Side-chain substitutions in a minibinder against an Hpt domain-containing protein

The target is an Hpt domain-containing protein from Rhodospirillales.

Target sequence: MTDETDKPKAEAPPDPNPRLIKPPRQLADKVTRTPDGVDTATLERAEKMIASLQGSYLEWVEGDLERLQKAHDQAEAALAAGGDPTADLKALFEVAHDMKGQGGSFNYHLITQVGAYLCRFLEQIDPPAEKRHLEIAKVHVDTMRLVVSQRLEGDGGPAGKNLIRGLEAVLAKHRG

Starting binder: MTREEKEELIKLLKELGKDLPEPLQEIIEKLEDKNITDDQARELARQAVQVIKEFVREARRRR

Folding the sequences together gives this model.
């Protein structure tokens, strides 16, 4: 009984390591290889995973906002007491730097942009830090809080452009 | 990220199955390291999102 009409197509060498030690998802794995290479169910799972990770990001960034606010409050208290806010501003920088690094991957480009502005501003303070420096830093912290509380994804559209324009004006006045 | 968030991320990454891009497997292995810091886990989650987004974009482009 030679019903095998398939030509010898042994061009593909057998995989030297059967990574499918678990029984192959039946022979269905072989028959579900579509021309697009990925079936619809897998694509839907990947898209749901992106949405789930986006939700996790919002929880992380809310925690980061609390850390930002605390560091800024401590810097203000130190300056008001006649002390040195340098350690508190370093803590503020570290939080802003982390937020800058993460925002773009989660479609919060405004967080990355405001974080970058804040990091650059803090690096440029000539000691000793003064009340005006803390006020400028506060504008950045408040801007990040608005971005998150208003869920301004991407570049935030017109609202995002207005926030960035205002921040740039504050920074330009400081330099000018 | 919390321990619970890290465990959920690992579970979700493993659910992609045989179509898992190789960089995601490396990310899973690093996330399972018991000495990982919260900052390291968040960076790995960031990398995972980028890899998954590129995977989805490539799969959709071939359609």
């Amino acid at each position: 009984m030679t019903d095998e009409t398939d030509k010898p197509k042994a061009e593909a060498p057998p995989d030297p390591n059967p990574r499918l030690i678990k029984p192959p998802r039946q022979l269905a794995d072989k028959v579900t290889r579509t021309p697009d290479g990925v079936d619809t169910a897998t694509l839907e799972r990947a898209e749901k995973m992106i949405a789930s990770l986006q939700g996790s990001y919002l929880e992380w960034v809310e925690g980061d906002l609390e850390r930002l606010q605390k560091a800024h409050d401590q810097a203000e208290a130190a300056l008001a007491a006649g002390g040195d806010p340098t350690a508190d501003l370093k803590a503020l920088f570290e939080v802003a730097h982390d937020m800058k690094g993460q925002g773009g991957s989660f479609n919060y480009h405004l967080i990355t942009q405001v974080g970058a502005y804040l990091c650059r501003f803090l690096e440029q303070i000539d000691p000793p830090a003064e009340k005006r420096h803390l006020e400028i830093a506060k504008v950045h912290v408040d801007t990040m809080r608005l971005v998150v509380s208003q869920r301004l994804e991407g570049d935030g559209g017109p609202a995002g452009k207005n926030l960035i324009r205002g921040l740039e004006a504050v920074l330009a006045k400081h330099r000018g | 990220m919390t321990r619970e968030e890290k465990e959920e991320l690992i579970k979700l990454l493993k659910e992609l199955g045989k179509d898992l891009p190789e960089p995601l497997q490396e990310i899973i292995e690093k996330l399972e390291d018991k000495n990982i810091t919260d900052d390291q886990a968040r960076e790995l989650a960031r990398q995972a999102v980028q890899v998954i987004k590129e995977f989805v974009r490539e799969a959709r482009r071939r359609r």

All structures and binding outcomes here are computed predictions, and none has been measured in the lab.

The first design changes E to Q at positions 5 and 15, both in binder helix 1. E5 hydrogen-bonds to target W60 but sits near the like-charged target E59, while E15 grazes target R45. The short version for this pair: much better binding is predicted, so it becomes the current lead. Q5 rests against target W60, Q15 stays peripheral, and a shifted pose brings binder L9 onto target W60 too. Shedding negative charge may help, although binder E8 now approaches target E59 instead.

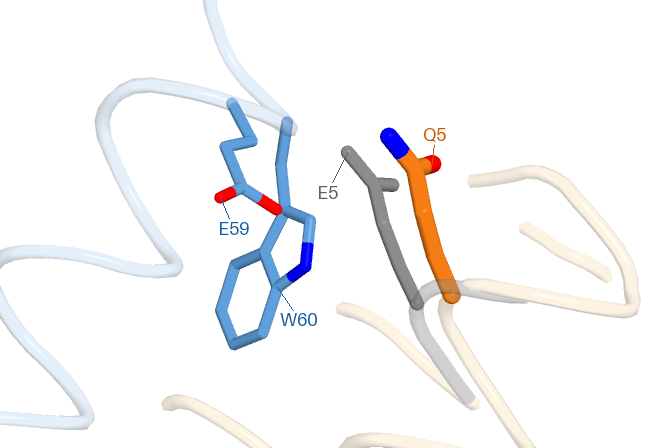
E to Q at position 5, old binder overlaid on the new pose, with the old side chain gray, the new one orange and target E59 and W60 blue. The close-ups each come from a single predicted structure, whose polar contacts are dashed; some don't hold up in repeat predictions, and the text doesn't count them.

Next come K to E at position 30 in helix 2 and E to K at position 58 in helix 3. K30 has no lasting target contact, and E58 lies against target T32. Together they weaken predicted binding, and the lead stands. E30 forms a salt bridge with target R25, and K58 meets the target loop from V31 to R33. These gains may not repay what is lost, including binder R42 against target W60 and the hydrogen bond from binder K53 to the target S105 backbone.

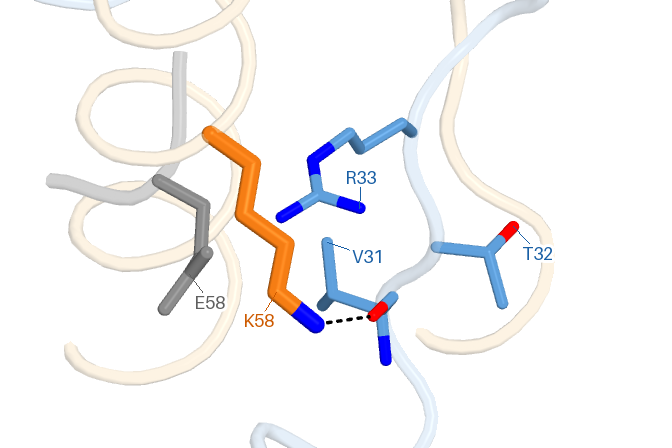
E to K at position 58, beside target V31, T32 and R33.

Helix 3 now takes V to L at position 49 and F to W at position 55. V49 touches target L53, S105 and F106, and F55 touches target V38, T42 and A46. Here's my read on these two: a large loss in predicted affinity. L49 trades target S105 for I50, W55 keeps the same partners, and the binder shifts. Either larger side chain could fit badly despite suitably hydrophobic chemistry.

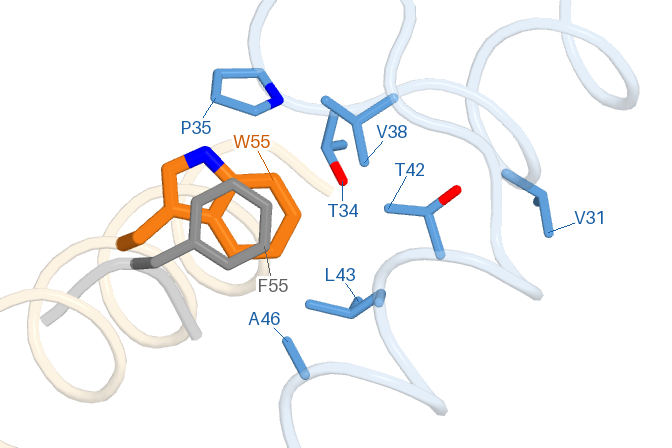
F to W at position 55, with target residues including V38, T42 and A46.

Another design pairs L to Q at position 12 with E to D at position 43. L12 sits against target M49, S52 and L53, and E43 against target L20. Note that the pair is expected to weaken the complex greatly. Q12 hydrogen-bonds to target S52 but leaves target L53, and D43 has no regular partner. A polar bond may be a poor trade for hydrophobic packing here.

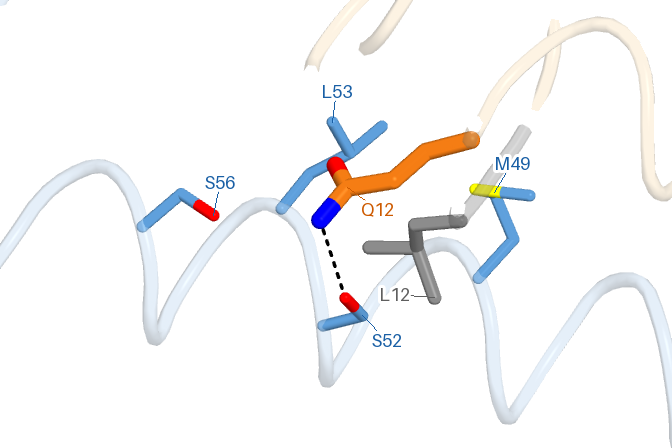
L to Q at position 12, among target M49, S52, L53 and S56.

K to E at position 30 returns, alongside Q to G at position 50. K30 is off the interface, and Q50 only brushes target S105. In short, predicted binding is much worse. Neither new residue holds a target contact, and binder L9 and R42 both leave target W60. Glycine may destabilize helix 3, though it is never tested alone.

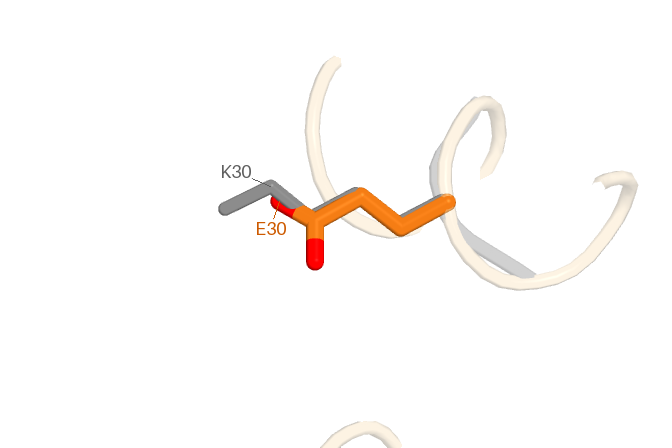
K to E at position 30, old binder overlaid on the new pose, with no target residue near enough to draw.

Consider R to E at position 42 with A to V at position 45. Both original residues touch target W60, and R42 also makes a salt bridge to target D64 and hydrogen bonds to target Q102. These substitutions sharply weaken modelled binding. The binder can't be placed reliably, so there are no new contacts to read. Repulsion from target D64 and crowding at target W60 are both plausible.

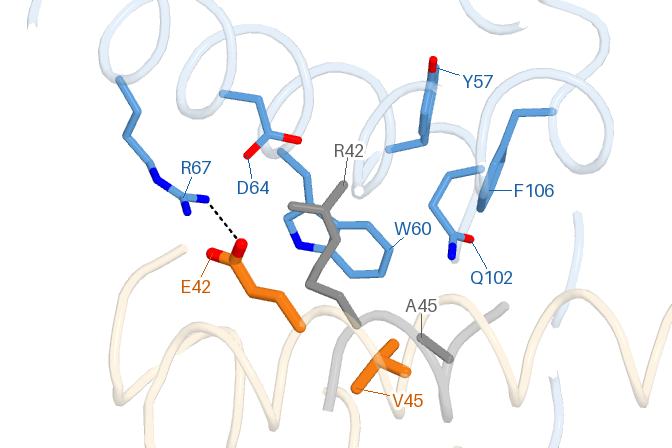
R to E at position 42 and A to V at position 45, with target residues including W60, D64 and Q102.

The next pair is L to Y at position 12 and Q to H at position 40. L12 covers target M49, S52 and L53, while Q40 has no consistent partner. My read is a large drop in expected affinity. H40 stays clear, Y12 lacks the contact with target L53, and binder L9 moves from target W60 to L53. The ring may be too bulky to preserve the seating of helix 1.

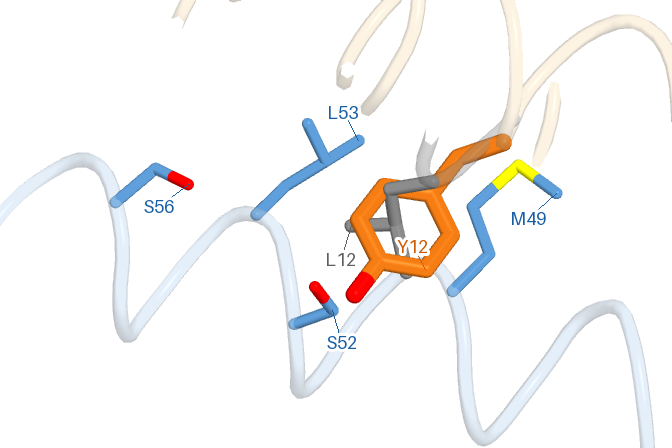
L to Y at position 12, near target M49, S52, L53 and S56.

Now take L to F at position 16 and V to I at position 49. L16 meets target R45, A46 and M49, and V49 meets target L53, S105 and F106. This combination is expected to strengthen the complex, and it joins Q5 and Q15 in the current lead. F16 covers target A46 and M49, with a backbone hydrogen bond to target R45. I49 keeps valine's partners and adds target I50. Fuller hydrophobic packing is a reasonable explanation, but the credit can't be divided.

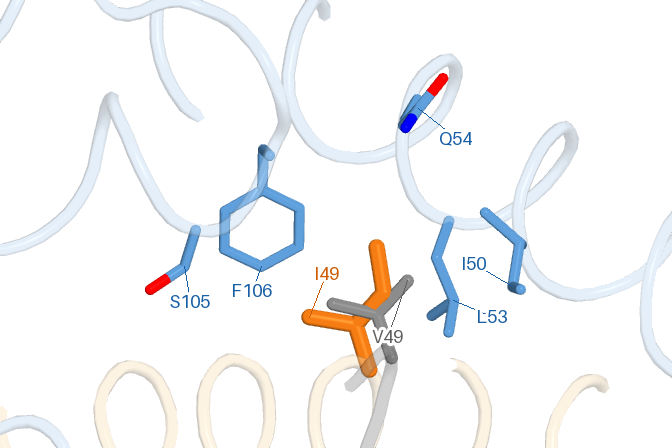
V to I at position 49, among target I50, L53, Q54, S105 and F106.

V to M at position 56 comes with E to R at position 58. V56 nestles among target L43, A46, E47 and I50, while E58 has no stable contact in this lead. The short version: predicted binding is far weaker. M56 misses target I50, R58 finds no partner, and binder I49 and K53 lose their contacts with target S105. The longer methionine may displace helix 3.

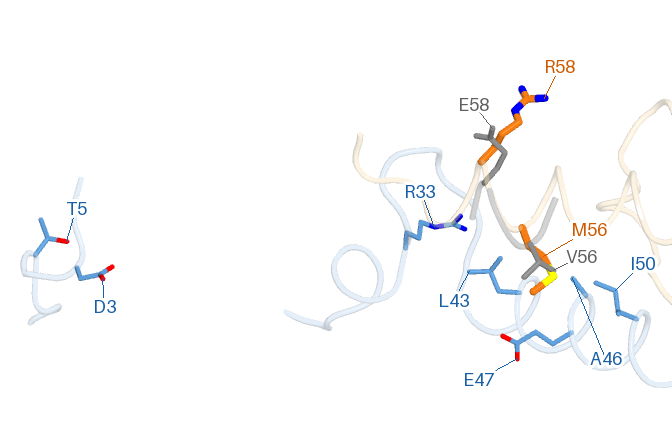
V to M at position 56 and E to R at position 58, with target residues including L43, A46, E47 and I50.

Near the binder's ends are M to A at position 1 and R to K at position 61. M1 leans on target W60, and R61 has no persistent contact. The pair greatly reduces predicted binding. A1 only skims target W60, K61 stays free, and binder L9 and L13 lose target W60 and L53, respectively. Methionine may help hold helix 1 in place.

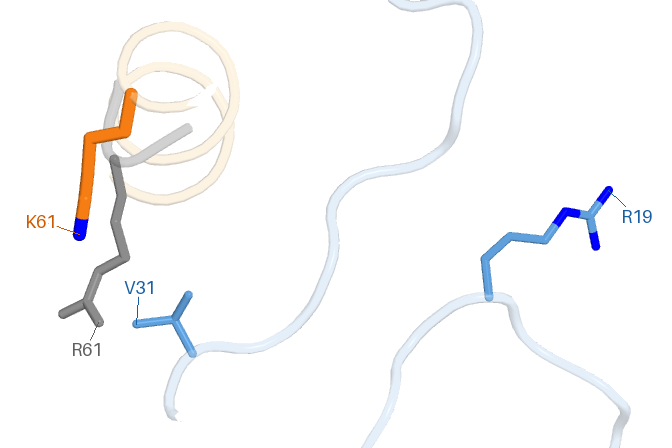
R to K at position 61, with target R19 and V31.

The following design has E to D at position 54 and R to Y at position 62, where neither original residue steadily engages the target. Here's my read: the predicted affinity is much lower. The pose moves, D54 stays unengaged and Y62 grazes target A28 and G37. The contacts don't explain a loss this large, though aspartate's poor helix propensity could contribute.

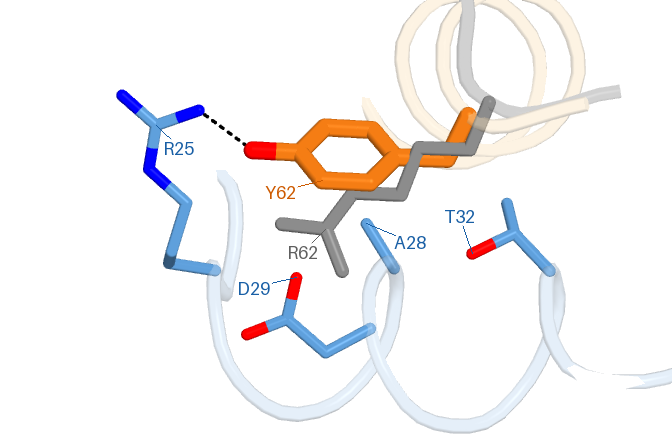
R to Y at position 62, old binder overlaid on the new pose, with target R25, A28, D29 and T32.

Then come F to K at position 16 and K to R at position 53. F16 covers target A46 and M49, while K53 touches target I50 and bonds to the target S105 backbone. Note that a much weaker complex is expected. R53 reproduces lysine's contacts, but K16 loses target A46 as the pose shifts. I suspect the charge on a hydrophobic patch, without being able to clear arginine.

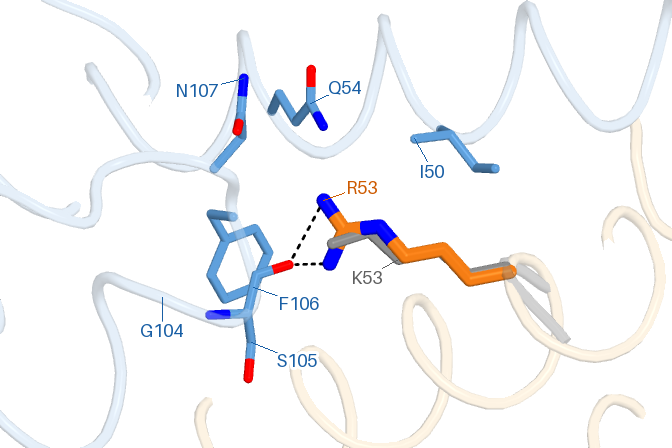
K to R at position 53, with target residues including I50 and S105.

E to Y at position 22 is combined with R to E at position 62. Neither old side chain has a regular target partner. Put briefly, predicted binding is about the same, and the lead is kept. Y22 settles on target L27, and E62 forms a salt bridge with target R33. Such peripheral contacts may simply add little.

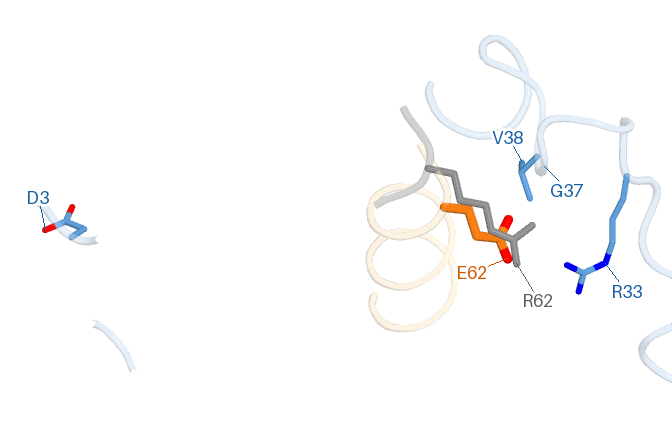
R to E at position 62, near target D3, R33, G37 and V38.

Next are E to D at position 43 and I to A at position 49. E43 brushes target Q102, while I49 spans target I50, L53, S105 and F106. The substitutions strongly weaken computed binding. D43 still brushes the same residue, but A49 retains only target F106. Alanine probably underfills this site, although D43 appears in an earlier large loss too.

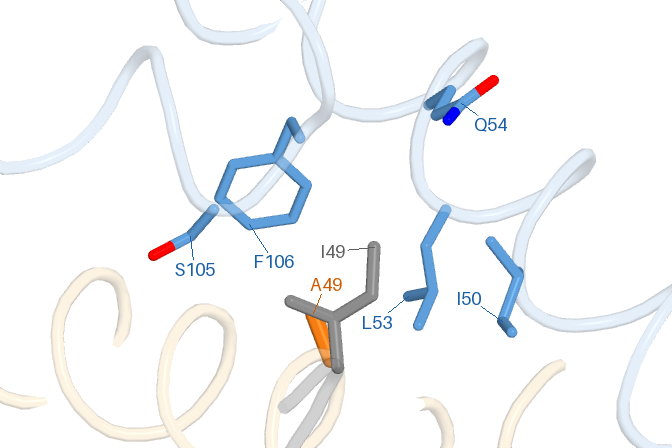
I to A at position 49, among target I50, L53, Q54, S105 and F106.

Also in helix 3 are R to H at position 46 and R to I at position 57. R46 lies along target S105 and F106, and R57 holds no contact. I read this as a steep loss in modelled affinity. H46 touches target Q102 and hydrogen-bonds to target S105, while I57 stays free. Histidine may lack the reach to cover target F106.

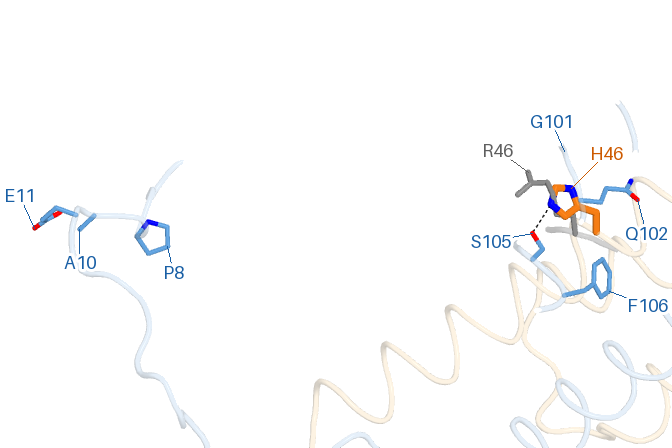
R to H at position 46, with target residues including Q102, S105 and F106.

Two neighbours change next: V to K at position 56 and R to V at position 57. Only V56 engages the target, at its L43, A46, E47 and I50. The complex is expected to be far weaker. No trustworthy pose emerges, so I can only infer that a long, charged lysine suits this largely hydrophobic site poorly.

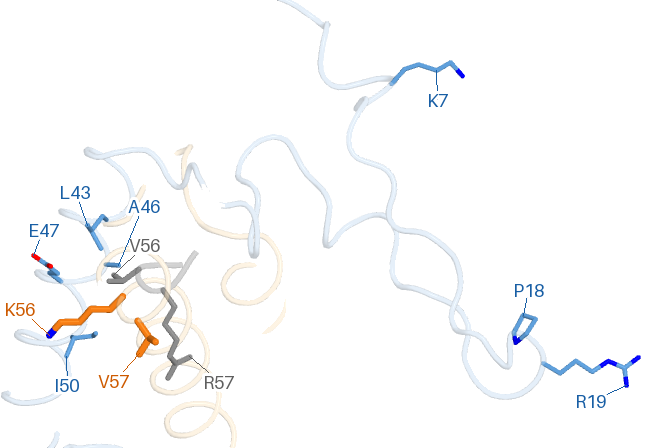
V to K at position 56 and R to V at position 57, with target residues including L43, A46, E47 and I50.

L to F at position 13 is paired with E to D at position 26. L13 touches target L53, and E26 is off the interface in helix 2. The short version here: much poorer binding is predicted. D26 stays clear and F13 adds target M49, but binder Q5 and L9 both come off target W60. The ring may push helix 1 out of position.

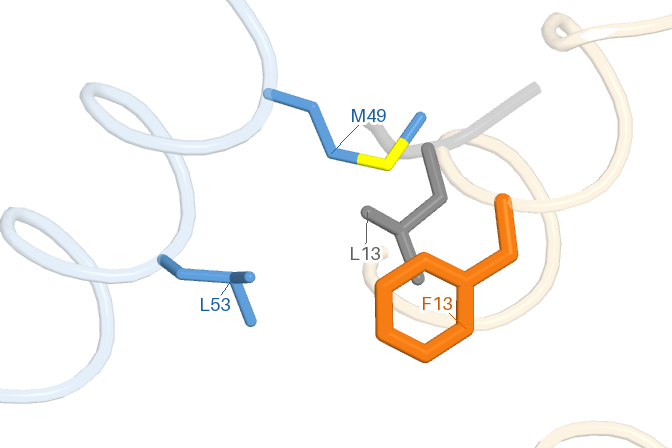
L to F at position 13, beside target M49 and L53.

Another design makes E to W at position 22 and I to M at position 49. E22 lacks a lasting contact, and I49 meets target I50, L53, S105 and F106. The pair has essentially no effect on predicted binding, so the lead stays. W22 skims target K30, and the new methionine swaps target S105 for Q54 in a shifted pose. Its flexibility may let it keep the hydrophobic partners without strain.

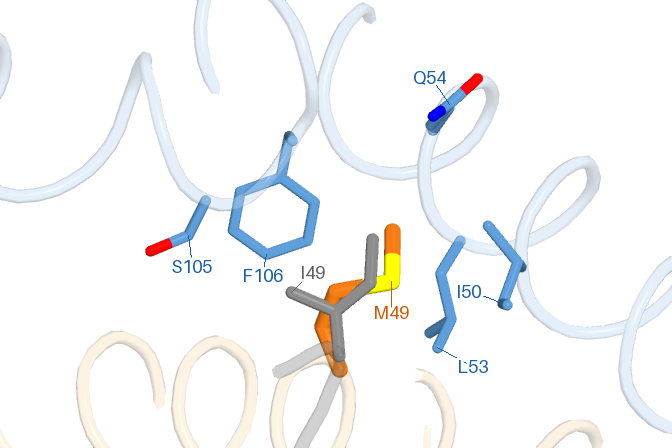
I to M at position 49, among target I50, L53, Q54, S105 and F106.

Q to W at position 15 arrives with E to Y at position 26. Q15 lightly touches target R45 and M49, and E26 has no regular partner. Note that these are expected to weaken the complex severely. Y26 stays free, while W15 meets target T42 and makes a backbone hydrogen bond to target K30. Accommodating it may unseat helix 1, since binder L9 and L13 lose target W60 and L53.

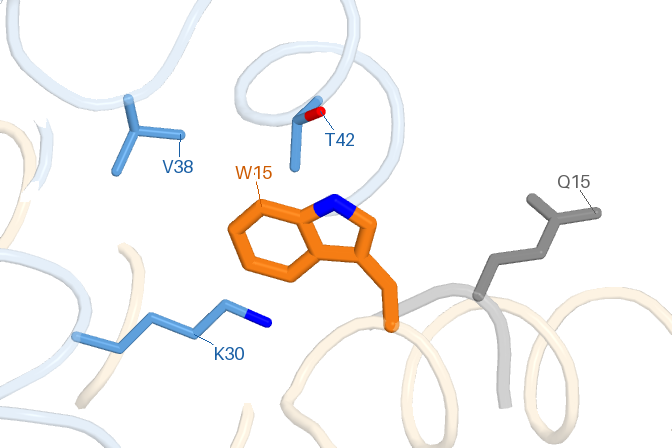
Q to W at position 15, old binder overlaid on the new pose, with target K30, V38 and T42.

The best design overall carries E to Q at positions 5 and 15, L to F at position 16 and V to I at position 49. It is predicted to bind far better than the start, with a confidently modelled interface.

Final binder: MTREQKEELIKLLKQFGKDLPEPLQEIIEKLEDKNITDDQARELARQAIQVIKEFVREARRRR

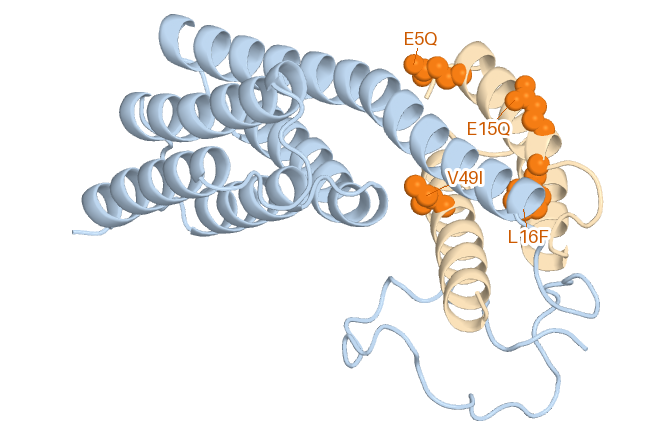
The final complex, target pale blue and binder pale orange, with side chains that differ from the start as orange spheres.

The predictions favor a binder whose helices 1 and 3 cover target A46, M49, I50, L53, W60 and F106 with closely fitted side chains. Since substitutions come in pairs, each single-position preference is an inference. At the binder's N-terminal end, that means M1, a neutral Q5 and L9 around target W60, followed by leucines at 12 and 13 and a hydrophobic residue such as phenylalanine at 16.

In binder helix 3, they favor arginine at 42 opposite target D64, a small alanine at 45, arginine at 46, isoleucine or methionine at 49, phenylalanine at 55 and a compact valine at 56. Binder I52 adds packing, binder Q50 and K53 hydrogen-bond to target S105, and binder R60 pairs with target E47.

The predictions disfavor larger rings at binder positions 12, 13, 15 and 55, lysine at 16 or 56, an acid at 42, alanine or leucine at 49, methionine at 56 and glycine at 50. Designs that add contacts around target R25 to R33 show no predicted gain, so preserving the central packing looks like the better priority.